The target was a GFA family protein from Pseudomonadaceae.

Target sequence: MAESYRGACHCGLVRFEVSCMPTEVLRCHCAYCRRKGVLWHAITEAQLCIRSGKEHLREYRFGTLKARHYFCQGCGVSTFSRPAVLPESWVVNLMCVDDLQLQRIENTNSTVLH

Starting binder: SEERRRALIRIAMEYGPDYDYPGPDPELDARIESLLARLVEALRSGDDAAFERLYEEAERLIRRRRQ

Backbone model:
């Protein structure tokens, strides 16, 4: 039986599901991601399901225009993005995902070299 | 594989270039970006030996860049 985790922006307009257990936390060091304060997890295309509110998503691109960052137009919260290096993949804002024990995930993967 | 795919995304995020504010060493950035492109090619072709060599080199340069 596939494990599924629900996620949403703050205002609830964008709702989604992630069909995998997050196993590590990724921090992007670029100036954009640093200012957003997002904790990312990389997943495949098939592992993200946008349940509702796709029409409320807006896209931000900068620099080389390869990364595509999605946020809710209603509340501004970052939800998920297409990473520049592999645009067929997703990175999900773990802070939007319900019922995660982020401290437990971080403790398990605390030695990620930067 | 999925593990290599995640590792590639991780190292690209650790690189995290500020495209709107170019760094002080654009030649180093160009080398890193070339290595990342070659890592993508190795991932898609299934060339595990090339992937591991390129990954180690990219890690070294990215670590140096962040000093």
């Amino acid at each position: 039986m596939a494990e599924s985790y629900r996620g949403a922006c703050h205002c609830g307009l964008v709702r989604f599901e992630v069909s995998c257990m997050p196993t590590e936390v990724l921090r992007c060091h670029c100036a954009y991601c640093r200012r957003k304060g997002v904790l990312w997890h990389a997943i495949t295309e098939a592992q993200l399901c946008i349940r509702s509110g796709k029409e409320h998503l807006r896209e931000y691109r900068f620099g080389t225009l390869k990364a595509r960052h999605y946020f809710c137009q209603g509340c501004g919260v970052s939800t998920f993005s297409r990473p520049a290096v592999l645009p067929e993949s997703w990175v999900v804002n773990l802070m939007c995902v319900d019922d995660l024990q982020l401290q437990r995930i971080e403790n398990t993967n605390s030695t990620v070299l930067h | 594989s999925e593990e290599r795919r995640r590792a590639l995304i991780r190292i690209a995020m650790e690189y995290g270039p500020d495209y709107d504010y170019p760094g002080p060493d654009p030649e180093l950035d160009a080398r890193i970006e070339s290595l990342l492109a070659r890592l993508v090619e190795a991932l898609r072709s299934g060339d595990d030996a090339a992937f591991e060599r390129l990954y180690e080199e990219a890690e070294r340069l990215i670590r140096r860049r962040r000093q």

All structures here were computed, so every effect on binding is a prediction and not a measurement.

E14S/P17L/R44N was a predicted loss for binding against the starting design, the first baseline. Binder R44, in helix 2, had formed a salt bridge with target E88, which the shorter, neutral asparagine did not replace. S14 in helix 1 and L17 in the following loop only brushed the target, and binder R66 lost its hydrogen bond to target H29. The missing charge pair was a plausible cause, though it was not tested alone.

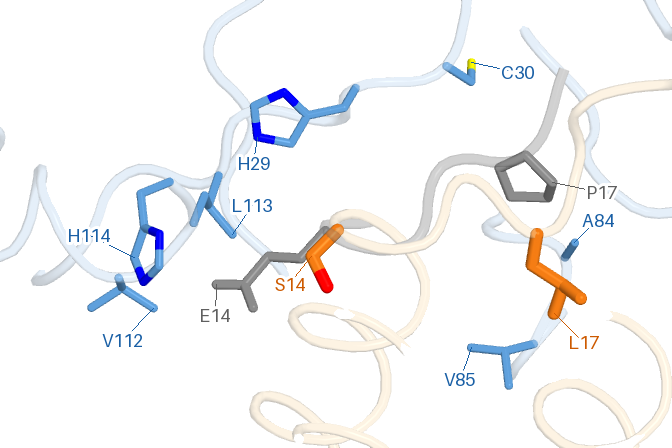
E14S and P17L near target H29, C30, V85 and L113, with old side chains in gray, new ones in orange and target residues in blue. Only one of the repeated predictions is pictured each time, with dashes for its possible hydrogen bonds; the text counts only contacts that most of the models share.

Predicted affinity fell sharply from the baseline with R6K/M13V, and no reliable complex emerged. Both changes lay in helix 1, where R6 had been peripheral but M13 had nestled against target L26, C28, W40 and V91. A short, branched valine probably could not fill that hydrophobic patch as the long, flexible methionine had.

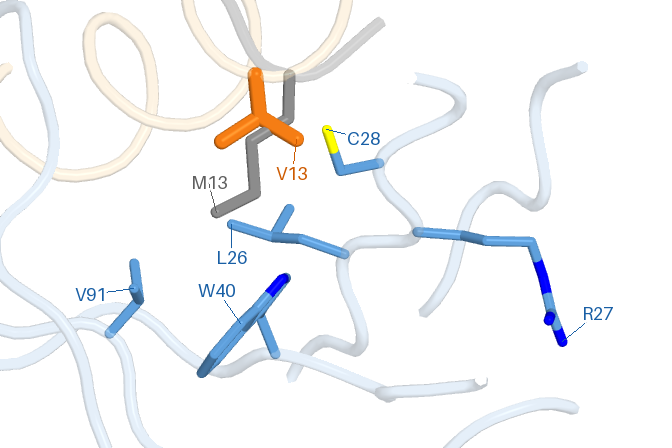
M13V beside target L26, C28, W40 and V91.

G16Y/V40W/R44N was computed to be strongly unfavorable, leaving the binder without a credible placement. Loop residue G16 had made a backbone hydrogen bond with target C30, and binder V40, in helix 2, had rested on target L86. Large aromatic rings may have crowded both spots, while asparagine again removed the charge facing target E88.

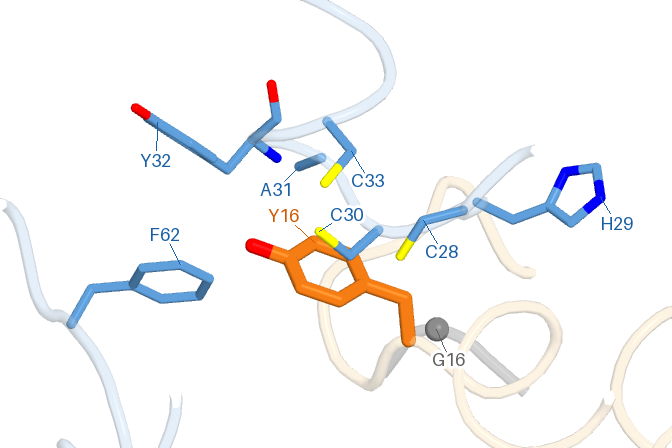
G16Y near target H29, C30, A31 and F62, with the mutant laid onto the baseline pose.

E2P/P17S/R63L seemed to hurt predicted binding. S17 settled against target C30 and F62, while P2 in helix 1 and L63 in helix 3 made no lasting contact. The binder shifted, and the salt bridge to target E24 passed from its R10 to its R6. Binder I9 left target A42 and binder M13 left target L26, suggesting that the new loop contacts did not repay the loosened packing of helix 1.

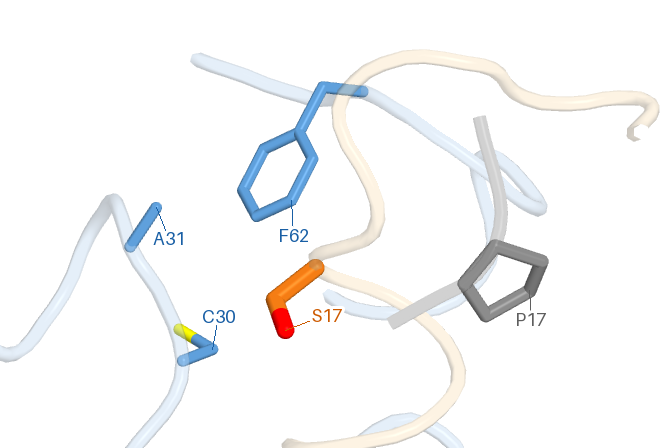
P17S beside target C30, A31 and F62, with the old binder laid onto the new pose.

Against the baseline, the M13G/E14D/L43F mutant lost on predicted affinity. With no side chain, G13 gave up methionine's hydrophobic packing and only grazed target C28, the likeliest source of the loss. D14 stayed marginal. F43 in helix 2 lay against target L86 as leucine had, but binder V40 no longer did, and binder R66 came away from target H29.

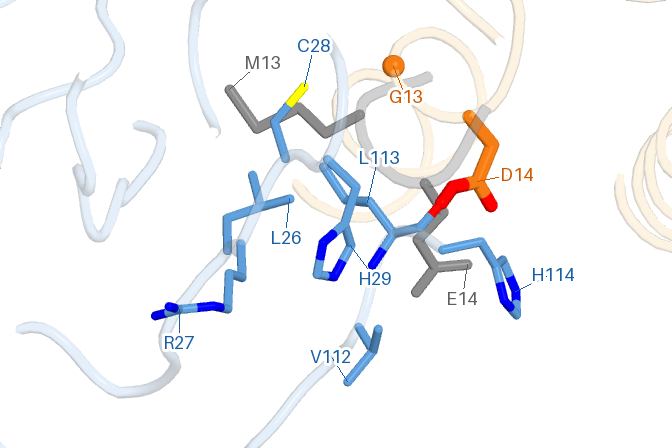
M13G and E14D near target L26, C28, H29 and L113.

The binding prediction for D20G/V40A was a gain. The smaller A40 only skimmed target V85 and L86, and loop position 20 remained at the fringe, near target G63. The new contacts came elsewhere: binder D18 hydrogen-bonded to the backbone of target A31, and binder Y19 reached target A84, although binder L8 left target L86 and binder R66 lost its hydrogen bond. Glycine's flexibility may have let the loop settle, but neither change was tested separately. Both were carried forward as the new baseline.

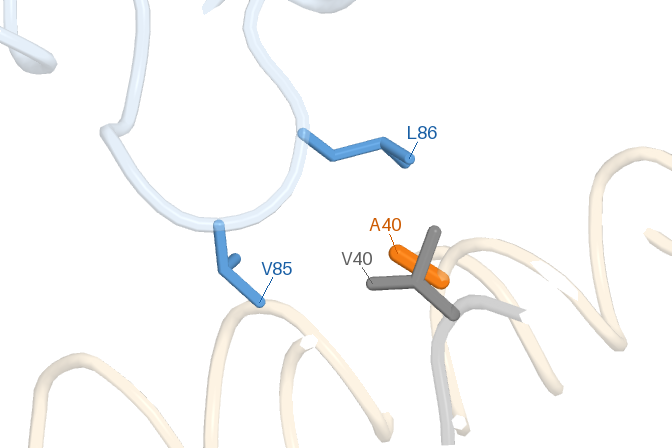
V40A next to target V85 and L86.

I11T/A12I/G20A was a large predicted loss. Binder A12, in helix 1, had sat against target V85; the bulkier isoleucine met target A84 instead, and the pose moved. A20 touched target F62 and T11 had no steady partner. Binder L8 slipped off target V85, and binder D18 lost its bond to target A31. One reading was that position 12 had little room to spare.

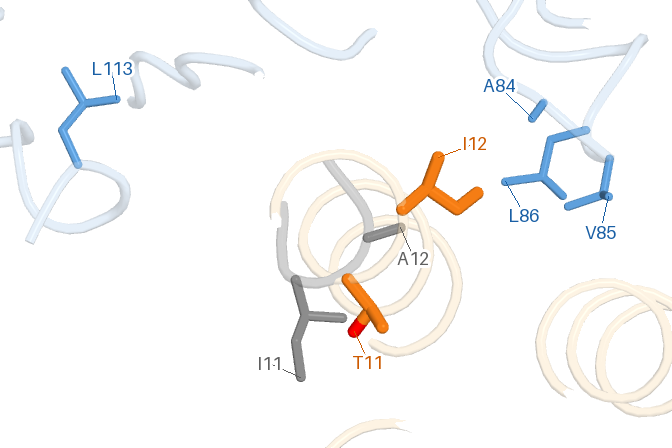
A12I and I11T near target A84, V85, L86 and L113.

Modeled affinity dropped steeply with I11V/A12L/R44K, which yielded no dependable pose. Binder position 11 had made no steady contact, and lysine kept the positive charge at 44, though with less reach than arginine. Suspicion therefore fell mostly on L12, another enlargement of the alanine facing target V85.

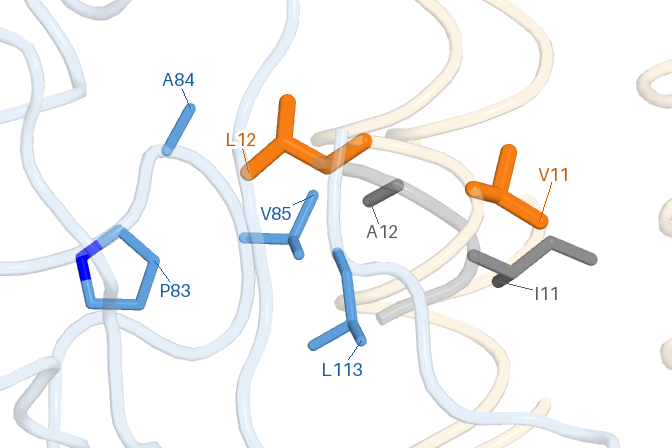
A12L and I11V near target P83, A84, V85 and L113.

A12E/E14D/R44N came out as strongly unfavorable in the prediction. Binder E12 hydrogen-bonded to the backbone of target A84 and V85, but the pose shifted and binder D18 let go of target A31. In this baseline, binder E14 had hydrogen-bonded to the backbone of target R27, and the shorter aspartate did not. N44 also forfeited the salt bridge with target E88. The new hydrogen bonds apparently could not offset these losses.

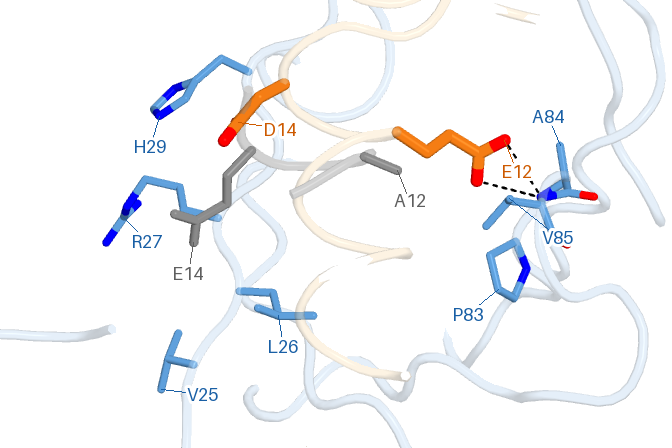
E14D and A12E near target R27, H29, A84 and V85.

E14M/G20S/R44M looked very damaging to predicted binding. The methionines kept long side chains but lacked the polar ends, so binder M14 made no hydrogen bond to target R27 and binder M44 merely brushed target E88. With S20, the loop also lost the contacts from its D18 to target A31 and its Y19 to target A84. Length alone appeared to be no substitute for polar pairing.

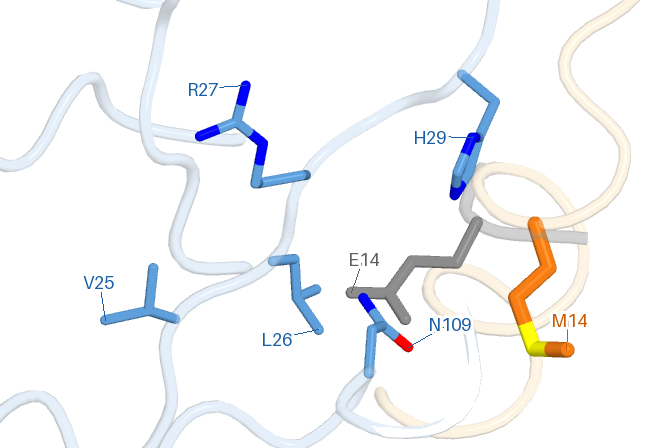
E14M near target L26, R27 and H29.

Against the baseline, M13F/E14A/Y19F lost heavily on predicted affinity. Binder F13 still met target W40 and V91 but not C28, suggesting that a rigid ring fitted the patch less well than methionine. A14 traded the hydrogen bond to target R27 for contact with target L113. In the loop, F19, lacking tyrosine's hydroxyl, moved from target T64 and A84 to C30. Any of these could have contributed.

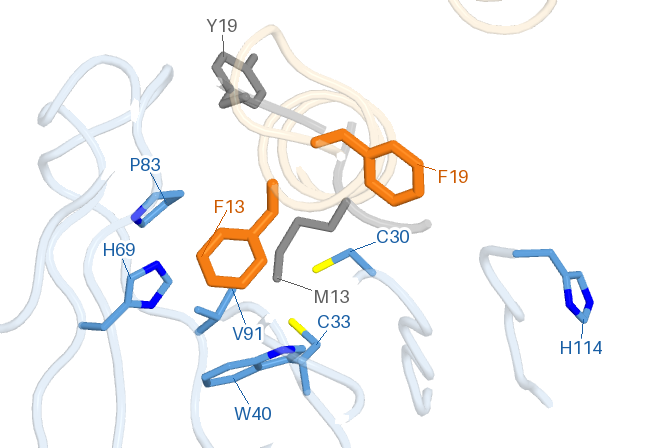
M13F and Y19F near target C30, W40, P83 and V91.

The computed call for E14H/R44Q was a large loss. Binder H14 preserved the hydrogen bond to the target R27 backbone, so keeping that bond was not enough. Neutral Q44 could not form the salt bridge with target E88, and the loop rearranged, with binder D18 switching from target A31 to T64. Both changes also removed a charge, so their shares stayed unresolved.

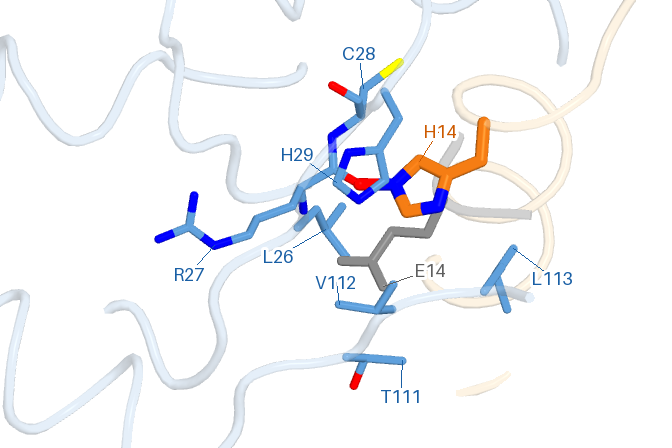
E14H beside target R27, H29 and L113.

R6K/E14V was a severe predicted loss, with no trustworthy bound structure. Binder R6 had formed a salt bridge with target E24 in this baseline, and lysine may have lacked the reach to keep it. Valine could not reproduce the side-chain hydrogen bond from binder E14 to target R27, and its branched shape is less suited to a helix.

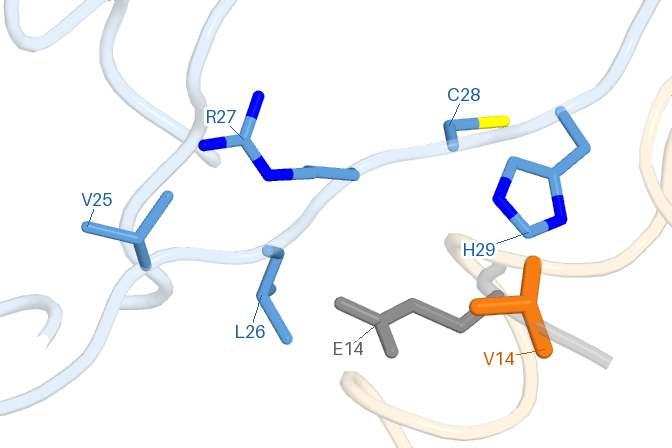
E14V near target L26, R27 and H29, with the mutant laid onto the baseline pose.

Predicted affinity decreased from the baseline with R5Q/E14D/I62L. Q5 in helix 1 retained arginine's contacts with target T44 and L86 and added a hydrogen bond to the target I43 backbone. However, binder D14 again fell short of target R27, binder I9 left target L86, and binder Y19 left target A84. L62 in helix 3 had no steady contact. The glutamine itself may therefore have been harmless.

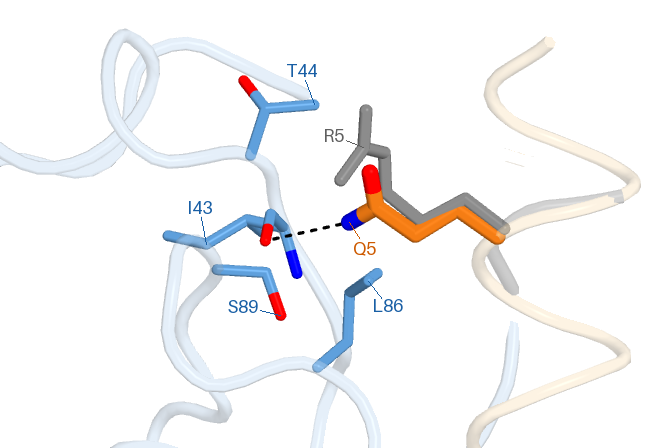
R5Q beside target I43, T44, L86 and S89.

I9Q/E14Y/R66A was predicted to be highly unfavorable and gave no convincing complex. Binder I9, in helix 1, had been lodged among target A42, P83 and L86, a nonpolar setting that probably suited glutamine's amide poorly. Tyrosine also replaced the glutamate that had bonded to target R27. Binder R66 had only grazed target H114, making it a less likely cause.

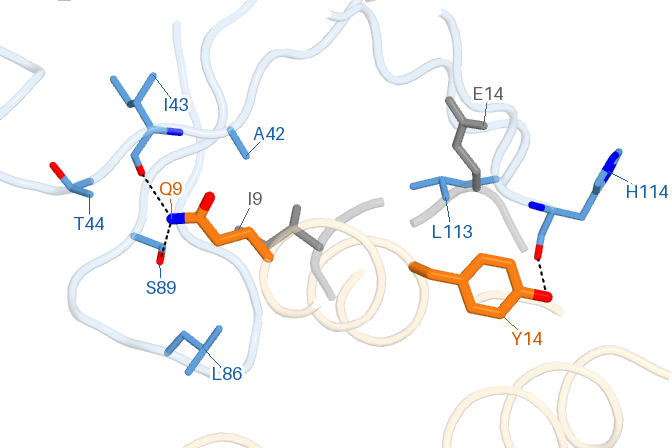
I9Q and E14Y near target A42, L86, L113 and H114.

R5M/G16S/Y21E seemed to help predicted binding. Binder M5 kept the contacts with target T44 and L86 and extended them to A42 and I43, consistent with a flexible, nonpolar chain suiting that surface. Its neighbor R6 gained contact with target H41 and a hydrogen bond to the target A42 backbone. In the loop, S16 lightly touched target C28 and C30, E21 gave up tyrosine's contact with target F62, and Y19 exchanged target A84 for G63. Methionine offered the clearest explanation but was not isolated. All three changes joined the baseline.

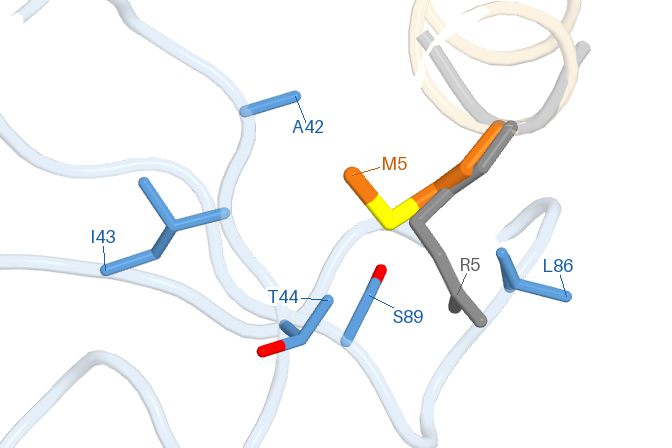
R5M beside target A42, I43, T44 and L86.

Against that baseline, A12V/M13P/A40L lost by a wide margin on predicted affinity. Binder V12 still met target V85, and L40 remained marginal. P13, however, abandoned target L26, C28, W40 and V91 for L113, and proline probably also disturbed helix 1. The loop moved too: binder D18 lost target A31, and binder Y19 lost target F62 and G63.

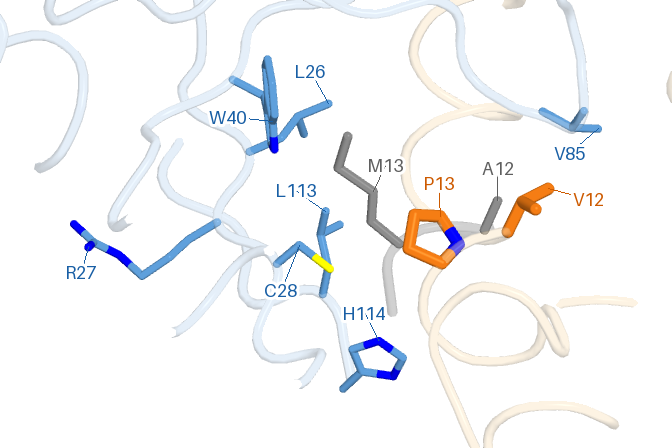
M13P and A12V near target L26, C28, W40, V85 and L113.

The best design overall was the starting binder with R5M/G16S/D20G/Y21E/V40A. Its predicted binding was far better than at the start, and its interface was modeled with confidence.

Final binder: SEERMRALIRIAMEYSPDYGEPGPDPELDARIESLLARLAEALRSGDDAAFERLYEEAERLIRRRRQ

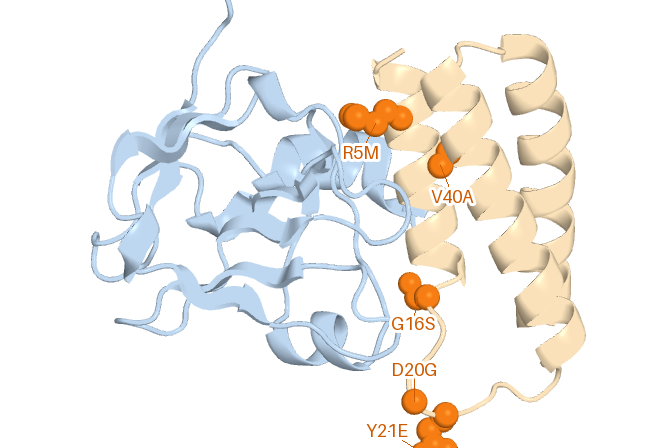
The final complex, with the target in pale blue, the binder in pale orange and the side chains that differ from the start as orange spheres.

The predictions favored a binder whose first helix laid nonpolar side chains along the target: M5 on target A42, I43, T44 and L86, I9 on target A42 and P83, L8 and a small A12 on target V85, and a flexible M13 on target L26, C28, W40 and V91. From helix 2, L43 added cover for target L86. Polar contacts surrounded this core, with binder R10 and R44 paired with target E24 and E88, and binder E2, R6 and D18 hydrogen-bonded to target Q47, A42 and A31, respectively. The loop did best with glycine at 20 and with Y19 against target F62, G63 and T64.

The predictions argued against enlarging binder A12, replacing M13 or R44, making I9 polar, swapping R6 for lysine, or placing bulky residues at 16 and 40. Every mutant that replaced binder E14 also fared worse, although that residue was not among the main contacts of the final model. Because changes always came in groups, these preferences remained inferences about individual positions.